# A nanobody against the Tn916 excisionase

The surface this nanobody covers is a patchwork of short strands, loops and one side of a helix, where hydrophobic side chains lie beside acidic ones. It belongs to the excisionase of transposon Tn916, from Negativicutes.

Target sequence: MKEQSQKLPLNQRFTLTLKEASQYFHIGEKKLRKMAAEDPGAGFLIHNGRKVLIIREEFEQFLRQTSCI

Starting nanobody: ELQLVESGGGLVQAGGSLTVSCAASGRTISDYTMGWSRQAPGKERELVAGISRRGRTYYADSVKGRFTISRDNAKNTLYLQMNSLKPEDTAMYYCAAPGARSGKYYGGTFGGYWGQGTQVTVSG

Here is the predicted structure of the unmutated complex.
Amino acid sequence: MKEQSQKLPLNQRFTLTLKEASQYFHIGEKKLRKMAAEDPGAGFLIHNGRKVLIIREEFEQFLRQTSCI
Amino acid sequence: ELQLVESGGGLVQAGGSLTVSCAASGRTISDYTMGWSRQAPGKERELVAGISRRGRTYYADSVKGRFTISRDNAKNTLYLQMNSLKPEDTAMYYCAAPGARSGKYYGGTFGGYWGQGTQVTVSG
């Protein structure tokens, strides 16, 4: 049984799963997955094993600099 | 253009300490989220520690309390202080700077730019 190993609120986490990022940023998970597939080397992505994670602060910066995604 | 060079790896006995360094040039590292990943033989690369642009730190559960990530802006260098080392910490350690990407990512924990690695071997 795995207790909540990631108990921090989303706004305090270093990384977010695509589902968590979808919830936090209000961007569809399908769109986030498409962004990750189109640019796997994007600076807001982490590849932790097979999982793709969003670096919260980097994605916040990316969105601030980008008017449309 | 950002260049990252890891150093400071070596052989250390279990229970010992070691600091690995990541010297950066071309860009000021405090402008970027930075991190350390590692890869042991036969295992997937894992994120070990990170430090955001704002200074928020992250540690994998396996190293929490033993490892400390830091940076020295005067030397433009990222550090990972590793204490209470265990044989399980044996791995190639890689430095990365997400958001400073200049190439395609494959095989690393971070997207964006990363260095060539420094080997840490913990005996015992």

All structures and outcomes here are computed predictions, and none comes from an experiment. Numbering runs sequentially along each chain, without an antibody scheme. Every swap is made in the binder, and each mutant is built on and compared with the running best, initially the starting design.

## The binding loops around target Phe14 and Glu58

Problem: In CDR3, Gly99 grazes target Gly43 and Glu58. What follows from changing glycine 99 to proline?

Solution: The swap is predicted to be damaging, and the mutant has no reliable placement on the target. Proline restricts the backbone and removes its amide hydrogen, either of which may matter here.

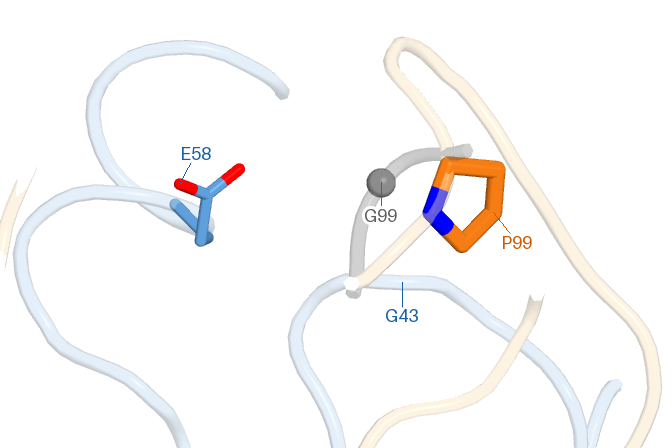
Glycine 99 to proline beside target Gly43 and Glu58, with the old residue gray, the new one orange and the target's residues blue. Each close-up shows one of several predicted models, with close polar atoms joined by dashes; the discussion ignores those that don't recur across predictions.

Problem: Tyr32 in CDR1 has no steady partner on the target. Does changing tyrosine 32 to asparagine matter?

Solution: It is predicted to be harmless but brings no gain, so it is not kept. Asn32 also makes no lasting contact, and the small rearrangements elsewhere apparently count for little.

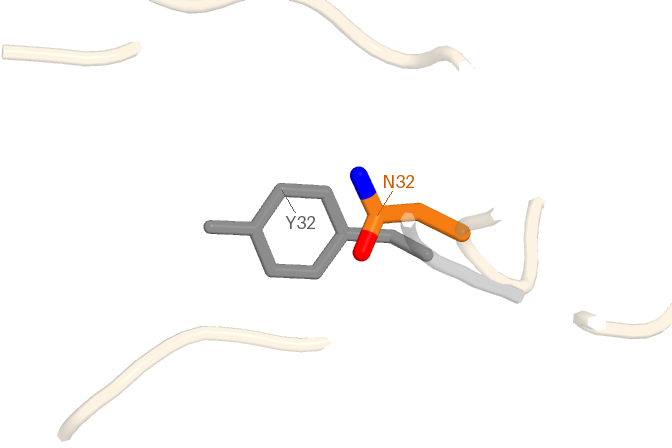
Tyrosine 32 to asparagine, with no target residue near enough to draw.

Problem: Its neighbor Thr33 rests against target Phe14 and Glu58, hydrogen bonding to the glutamate through both backbone and side chain. How does threonine 33 to asparagine fare?

Solution: The modelled interface deteriorates, leaving no dependable pose. Asparagine can also hydrogen bond, so threonine's compact, branched shape may be important.

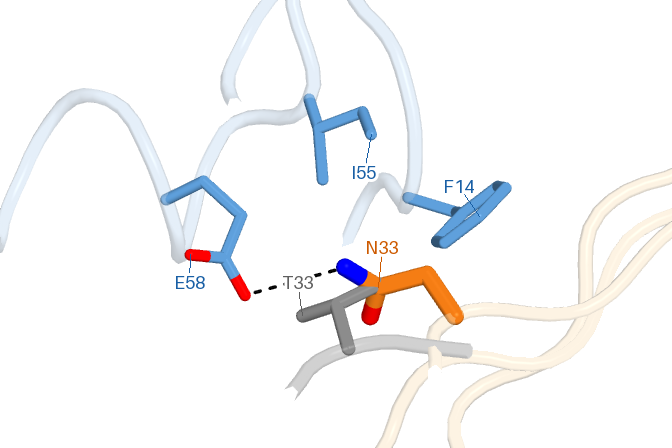
Threonine 33 to asparagine, with target Phe14, Ile55 and Glu58.

Problem: In CDR2, Ser52 touches target Phe14 and hydrogen bonds to target Glu57. What about serine 52 to asparagine?

Solution: This is predicted to diminish binding, and the docking becomes uncertain. The space beside target Phe14 may suit only a small polar group.

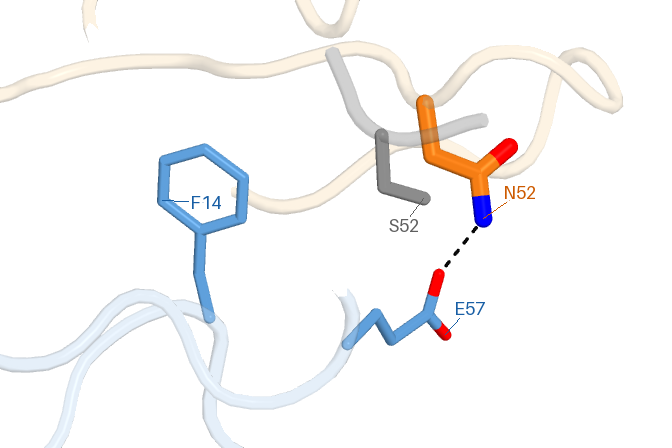
Serine 52 to asparagine, with target Phe14 and Glu57.

## CDR3 and its neighbors along the target's loops and strands

Problem: Binder Gly99 lightly brushes target Gly43 and Glu58, while binder Ala100 has no stable contact. What if a mutant combines glycine 99 to leucine with alanine 100 to leucine?

Solution: The pair is predicted to be harmful, and no trustworthy pose emerges. Crowding at position 99 is plausible, though neither leucine is tested alone.

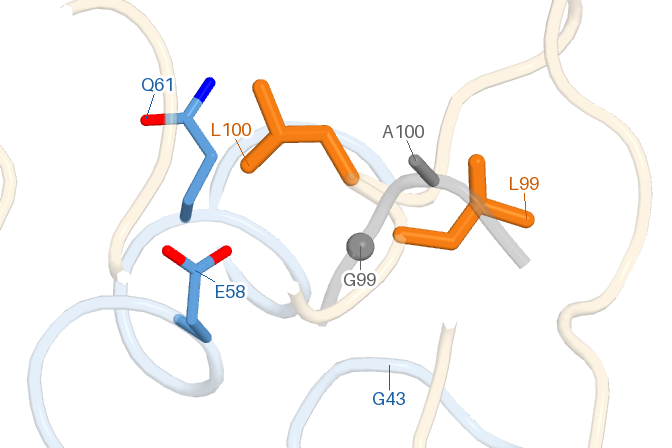
Glycine 99 to leucine and alanine 100 to leucine, with target Gly43, Glu58 and Gln61.

Problem: Further along CDR3, Tyr105 lies against target Pro40 and Gly41, and Gly108 skims target His47. What comes of tyrosine 105 to leucine with glycine 108 to glutamine?

Solution: Predicted binding diminishes, and the mutant cannot be placed with confidence. Losing either the flat ring or the glycine's flexibility could be responsible.

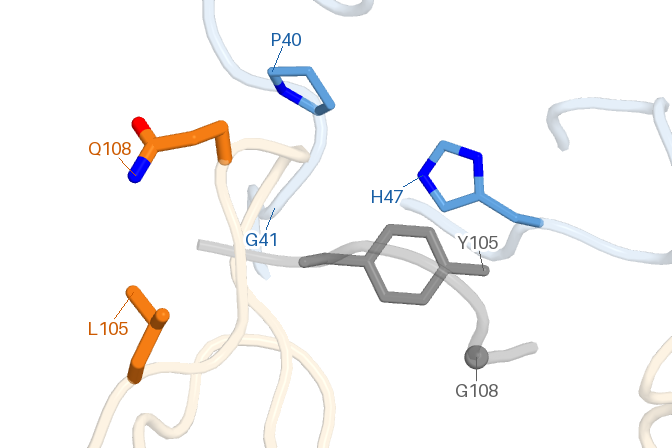
Tyrosine 105 to leucine and glycine 108 to glutamine, overlaid on the earlier pose with target Pro40, Gly41 and His47.

Problem: Binder Thr33 contacts target Phe14 and Glu58, and binder Gly99 just reaches target Gly43 and Glu58. How do threonine 33 to isoleucine and glycine 99 to arginine fare together?

Solution: They are predicted to be severely damaging, with no settled pose. Isoleucine lacks threonine's hydrogen-bonding hydroxyl and arginine adds considerable bulk, so both may contribute.

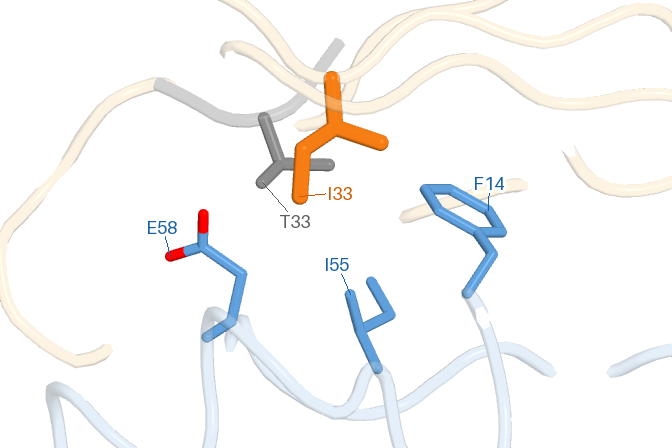
Threonine 33 to isoleucine, with target Phe14, Ile55 and Glu58.

Problem: Arg54 in CDR2 leans on target Glu57, and Thr109 in CDR3 shares a backbone hydrogen bond with target His47. What about arginine 54 to aspartate plus threonine 109 to valine?

Solution: The modelled interface deteriorates and its geometry becomes unclear. Aspartate may repel the target's glutamate, although the valine's share is unknown.

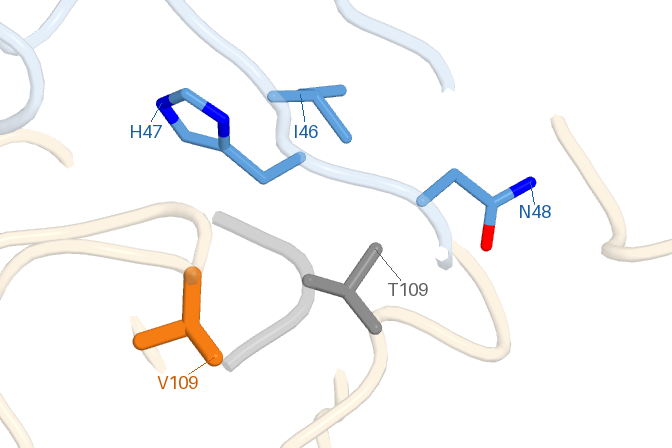
Threonine 109 to valine, with target Ile46, His47 and Asn48.

Problem: With binder Tyr105 against target Pro40 and Gly41, and binder Thr109 bonded to target His47, what do tyrosine 105 to serine and threonine 109 to leucine do?

Solution: Together they are predicted to be harmful, and no convincing pose is found. Serine gives up the ring's broad surface, and leucine might disturb the backbone pairing.

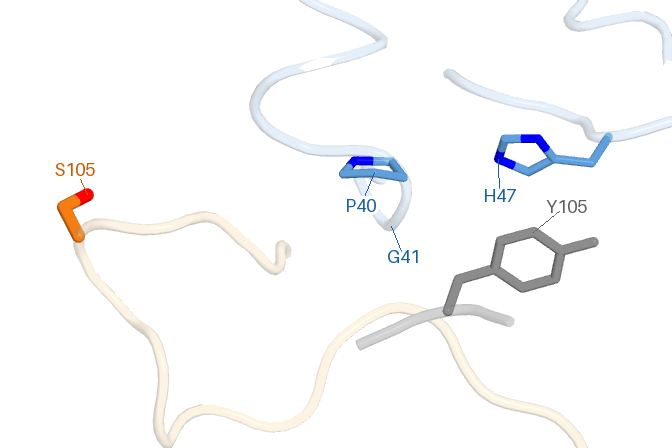
Tyrosine 105 to serine, overlaid on the earlier pose with target Pro40, Gly41 and His47.

Problem: Gly111 in CDR3 makes glancing contact with target Pro40, Gly41, Ala42 and Leu45. What is the effect of glycine 111 to glutamine?

Solution: The swap is predicted to be advantageous, and this mutant becomes the running best. Gln111 has no steady target partner, so its contacts do not explain the gain. Replacing glycine may limit the loop's flexibility.

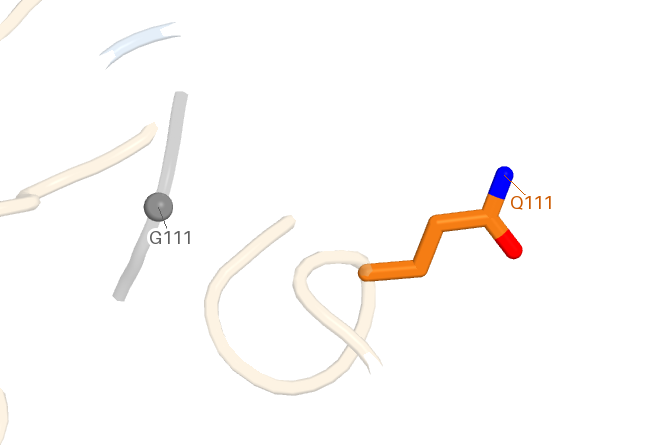
Glycine 111 to glutamine, with the old binder overlaid on the new pose and no target residue near enough to draw.

## CDR2 at the target's acidic helix

Problem: Binder Arg53 forms a salt bridge with target Glu58. What happens on changing arginine 53 to isoleucine?

Solution: The modelled interface deteriorates sharply, and no reliable pose remains. A hydrophobic side chain cannot replace the charge pairing, which is the likely cause.

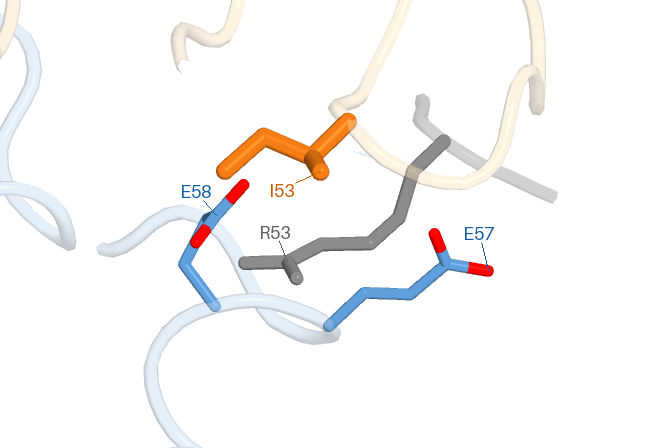
Arginine 53 to isoleucine, with target Glu57 and Glu58.

Problem: In the running best, binder Arg54 forms salt bridges with target Glu57 and Glu60 but also sits near target Arg56 and Arg64. How does arginine 54 to aspartate fare alone?

Solution: It is predicted to be damaging. Asp54 faces the like charge of target Glu57, and the pose shifts. Binder Arg53 gains a backbone hydrogen bond to that glutamate, but binder Ser52 loses its own bond there, and framework Glu44 loses a salt bridge to target Arg50. Repulsion probably drives the rearrangement.

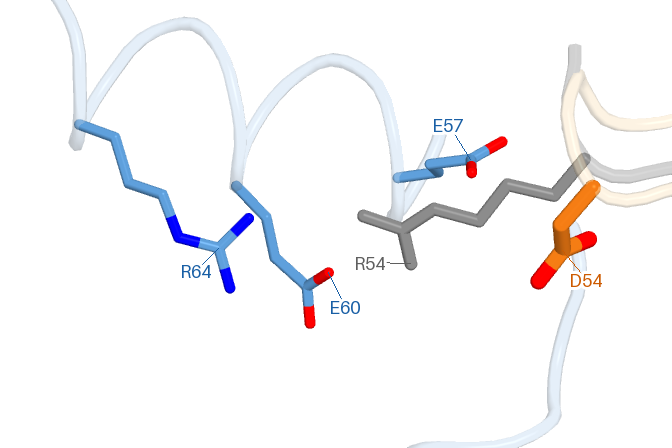
Arginine 54 to aspartate, with target Glu57, Glu60 and Arg64.

## The target's hydrophobic patch

Problem: Pro98 in CDR3 sits against target Ile55. What does proline 98 to tyrosine do?

Solution: The modelled interface improves, and Tyr98 joins Gln111 in the running best. The ring spans target Ile46 and Ile55. As the pose shifts, binder Gly99 gains a backbone hydrogen bond with target Gly43, while binder Glu44 loses its salt bridge to target Arg50. Fuller hydrophobic cover and the new bond seem to outweigh that loss.

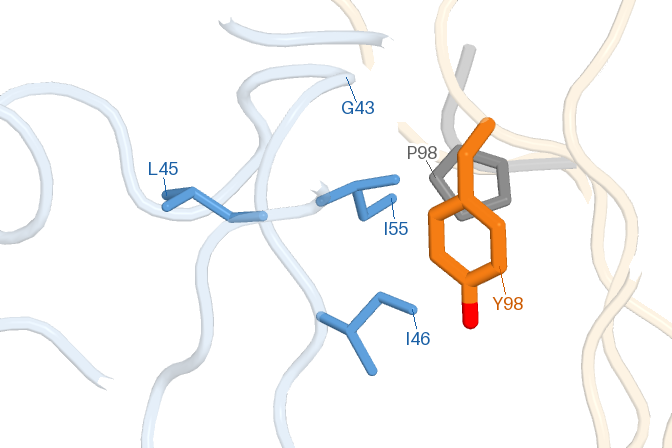
Proline 98 to tyrosine, with target Gly43, Leu45, Ile46 and Ile55.

Problem: Binder Ser52 still touches target Phe14 and bonds to target Glu57. How does serine 52 to asparagine fare in this new setting?

Solution: Again it is predicted to be harmful. Asn52 keeps the hydrogen bond but leaves target Phe14, and in the shifted pose binder Arg54 parts from target Glu57 and Glu60. The larger side chain probably fits poorly.

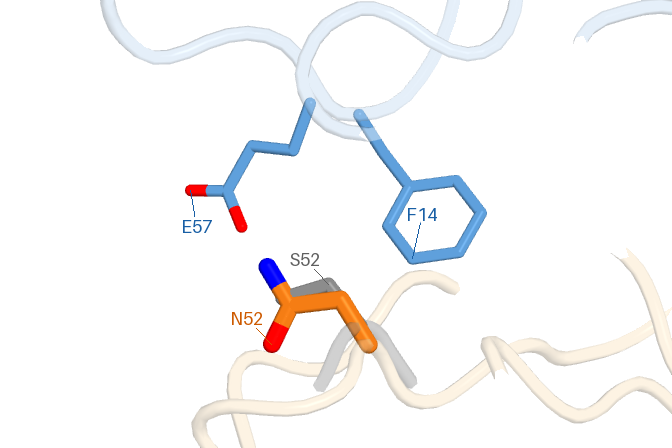
Serine 52 to asparagine, beside target Phe14 and Glu57.

Problem: Binder Arg56 in CDR2 touches target Gln12 and hydrogen bonds to its backbone, close to the target's own Arg56. Lys104 in CDR3 has no steady contact. What follows from arginine 56 to leucine with lysine 104 to asparagine?

Solution: The pair is predicted to boost binding, and both swaps enter the running best. Leu56 settles against target Phe14, and binder Tyr105 now reaches target Glu58 and Gln61. Binder Arg54 loses its salt bridges but also moves clear of target Arg56. Less repulsion and more hydrophobic contact may explain the gain, though neither swap can take sole credit.

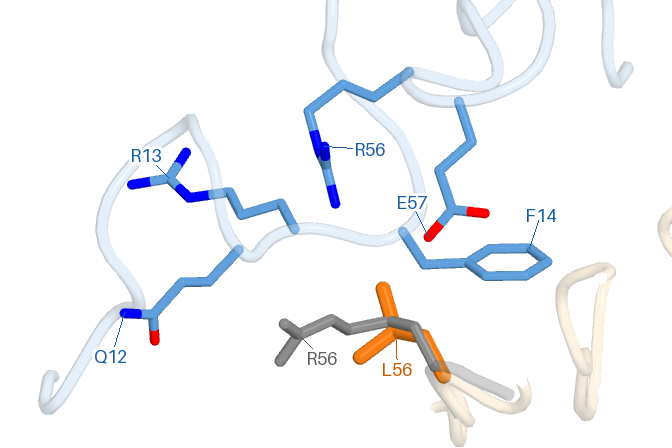
Arginine 56 to leucine, with target Gln12, Arg13, Phe14, Arg56 and Glu57.

## CDR3 and CDR2 on either side of the target's helix

Problem: Binder Tyr105 now nestles among target Gly43, Phe44, Glu58, Gln61, Phe62 and Gln65. It pairs backbones with that glycine and hydrogen bonds to the glutamate's backbone and side chain. What about tyrosine 105 to histidine?

Solution: The swap is predicted to be damaging. His105 holds no steady contact, perhaps because its smaller ring cannot reach as far as tyrosine's hydroxyl.

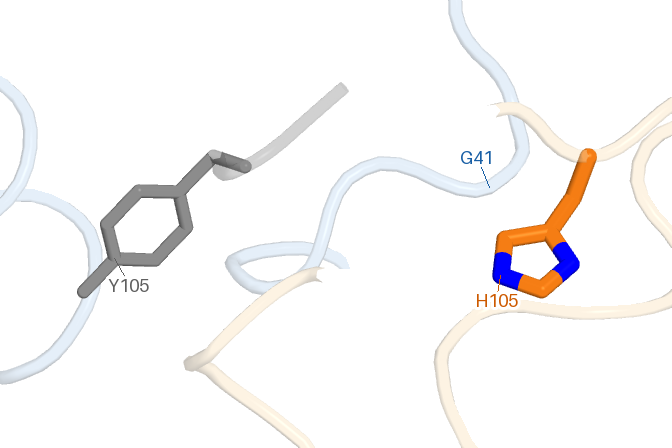
Tyrosine 105 to histidine, with the old binder overlaid on the new pose near target Gly41.

Problem: With binder Tyr105 in that same niche between target loop and helix, what does tyrosine 105 to isoleucine do?

Solution: The modelled interface deteriorates. Ile105 merely brushes target Asp39, suggesting that hydrophobicity alone cannot replace a ring tipped with a hydroxyl.

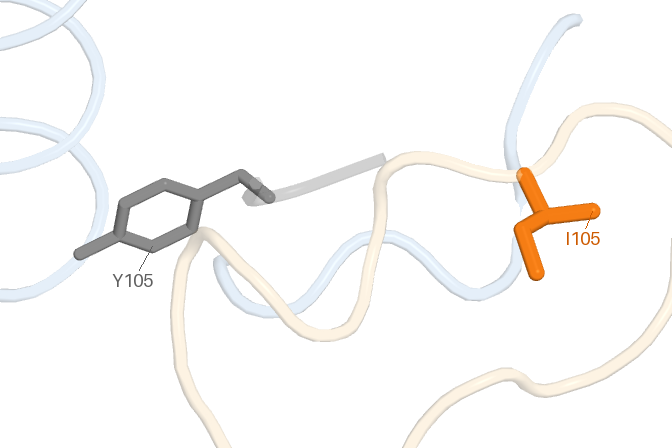
Tyrosine 105 to isoleucine, with the old binder overlaid on the new pose and no target residue near enough to draw.

Problem: Binder Tyr98 covers target Ile46 and Ile55. What happens on returning tyrosine 98 to proline?

Solution: This is predicted to diminish binding greatly. Pro98 still touches both isoleucines, but binder Tyr105 loses contacts with target Glu58 and Gln61. Binder Arg54 regains its salt bridge to target Glu60 while again approaching target Arg56. Tyr98 may therefore help position the rest of CDR3.

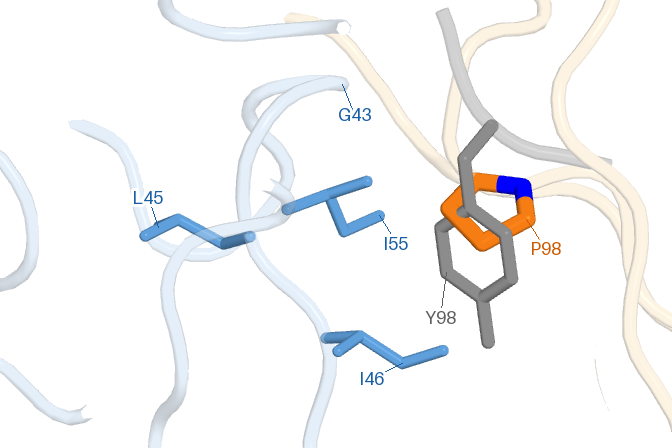
Tyrosine 98 to proline, with target Gly43, Leu45, Ile46 and Ile55.

Problem: Binder Leu56 lies against target Phe14, and binder Gln111 now touches target Gly41. How do leucine 56 to arginine and glutamine 111 to alanine fare together?

Solution: They are predicted to be harmful. Binder Arg56 returns to target Gln12, and both it and binder Arg54 sit near target Arg56. Ala111 only grazes target Gly41 and Gly43. Renewed repulsion and reduced packing could each contribute.

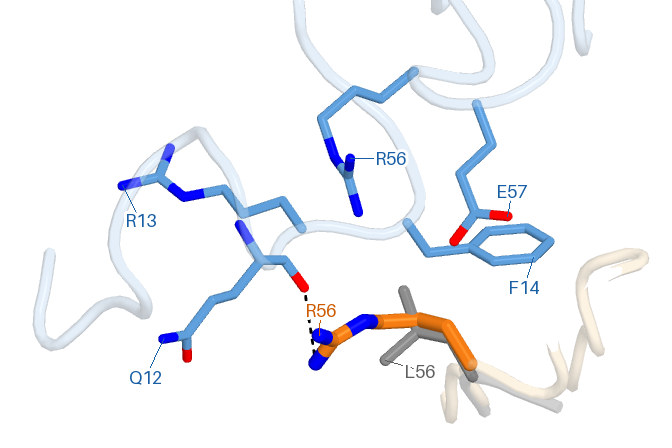
Leucine 56 to arginine, with target Gln12, Arg13, Phe14, Arg56 and Glu57.

## The whole interface

The best design overall carries glycine 111 to glutamine, proline 98 to tyrosine, arginine 56 to leucine and lysine 104 to asparagine. Its interface is modelled with confidence and improves greatly on the start.

Final nanobody: ELQLVESGGGLVQAGGSLTVSCAASGRTISDYTMGWSRQAPGKERELVAGISRRGLTYYADSVKGRFTISRDNAKNTLYLQMNSLKPEDTAMYYCAAYGARSGNYYGGTFQGYWGQGTQVTVSG

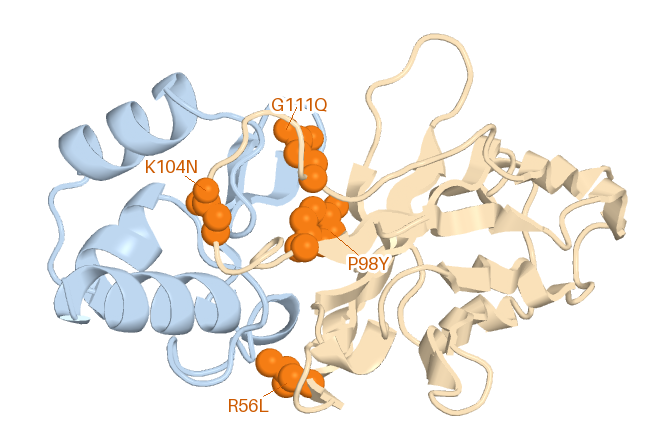
The final complex, with the target pale blue, the binder pale orange and the side chains that differ from the start as orange spheres.

The predictions favor covering the target's hydrophobic patch. Binder Tyr98 lies over target Ile46 and Ile55, while binder Thr33, Ser52, Leu56 and Tyr58 surround target Phe14. Along the acidic helix, they favor small hydroxyl side chains at binder positions 33 and 52, and arginine at 53 to pair with target Glu58.

In CDR3, they favor tyrosine at 105 between the target's loop and helix, glycine at 99 against the backbone of target Gly43, and glutamine over glycine at 111. Framework Arg45 and Leu47 add backbone hydrogen bonds to target Gly49 and Asn48, though no swap tests them.

The predictions argue against aspartate at binder position 54, asparagine at 33 or 52, isoleucine at 53, proline at 98 or 99, and smaller substitutes for Tyr105. Less certainly, since the evidence comes from paired swaps, they also argue against bulk at binder position 99 and a positive charge at binder position 56, beside the target's own arginine.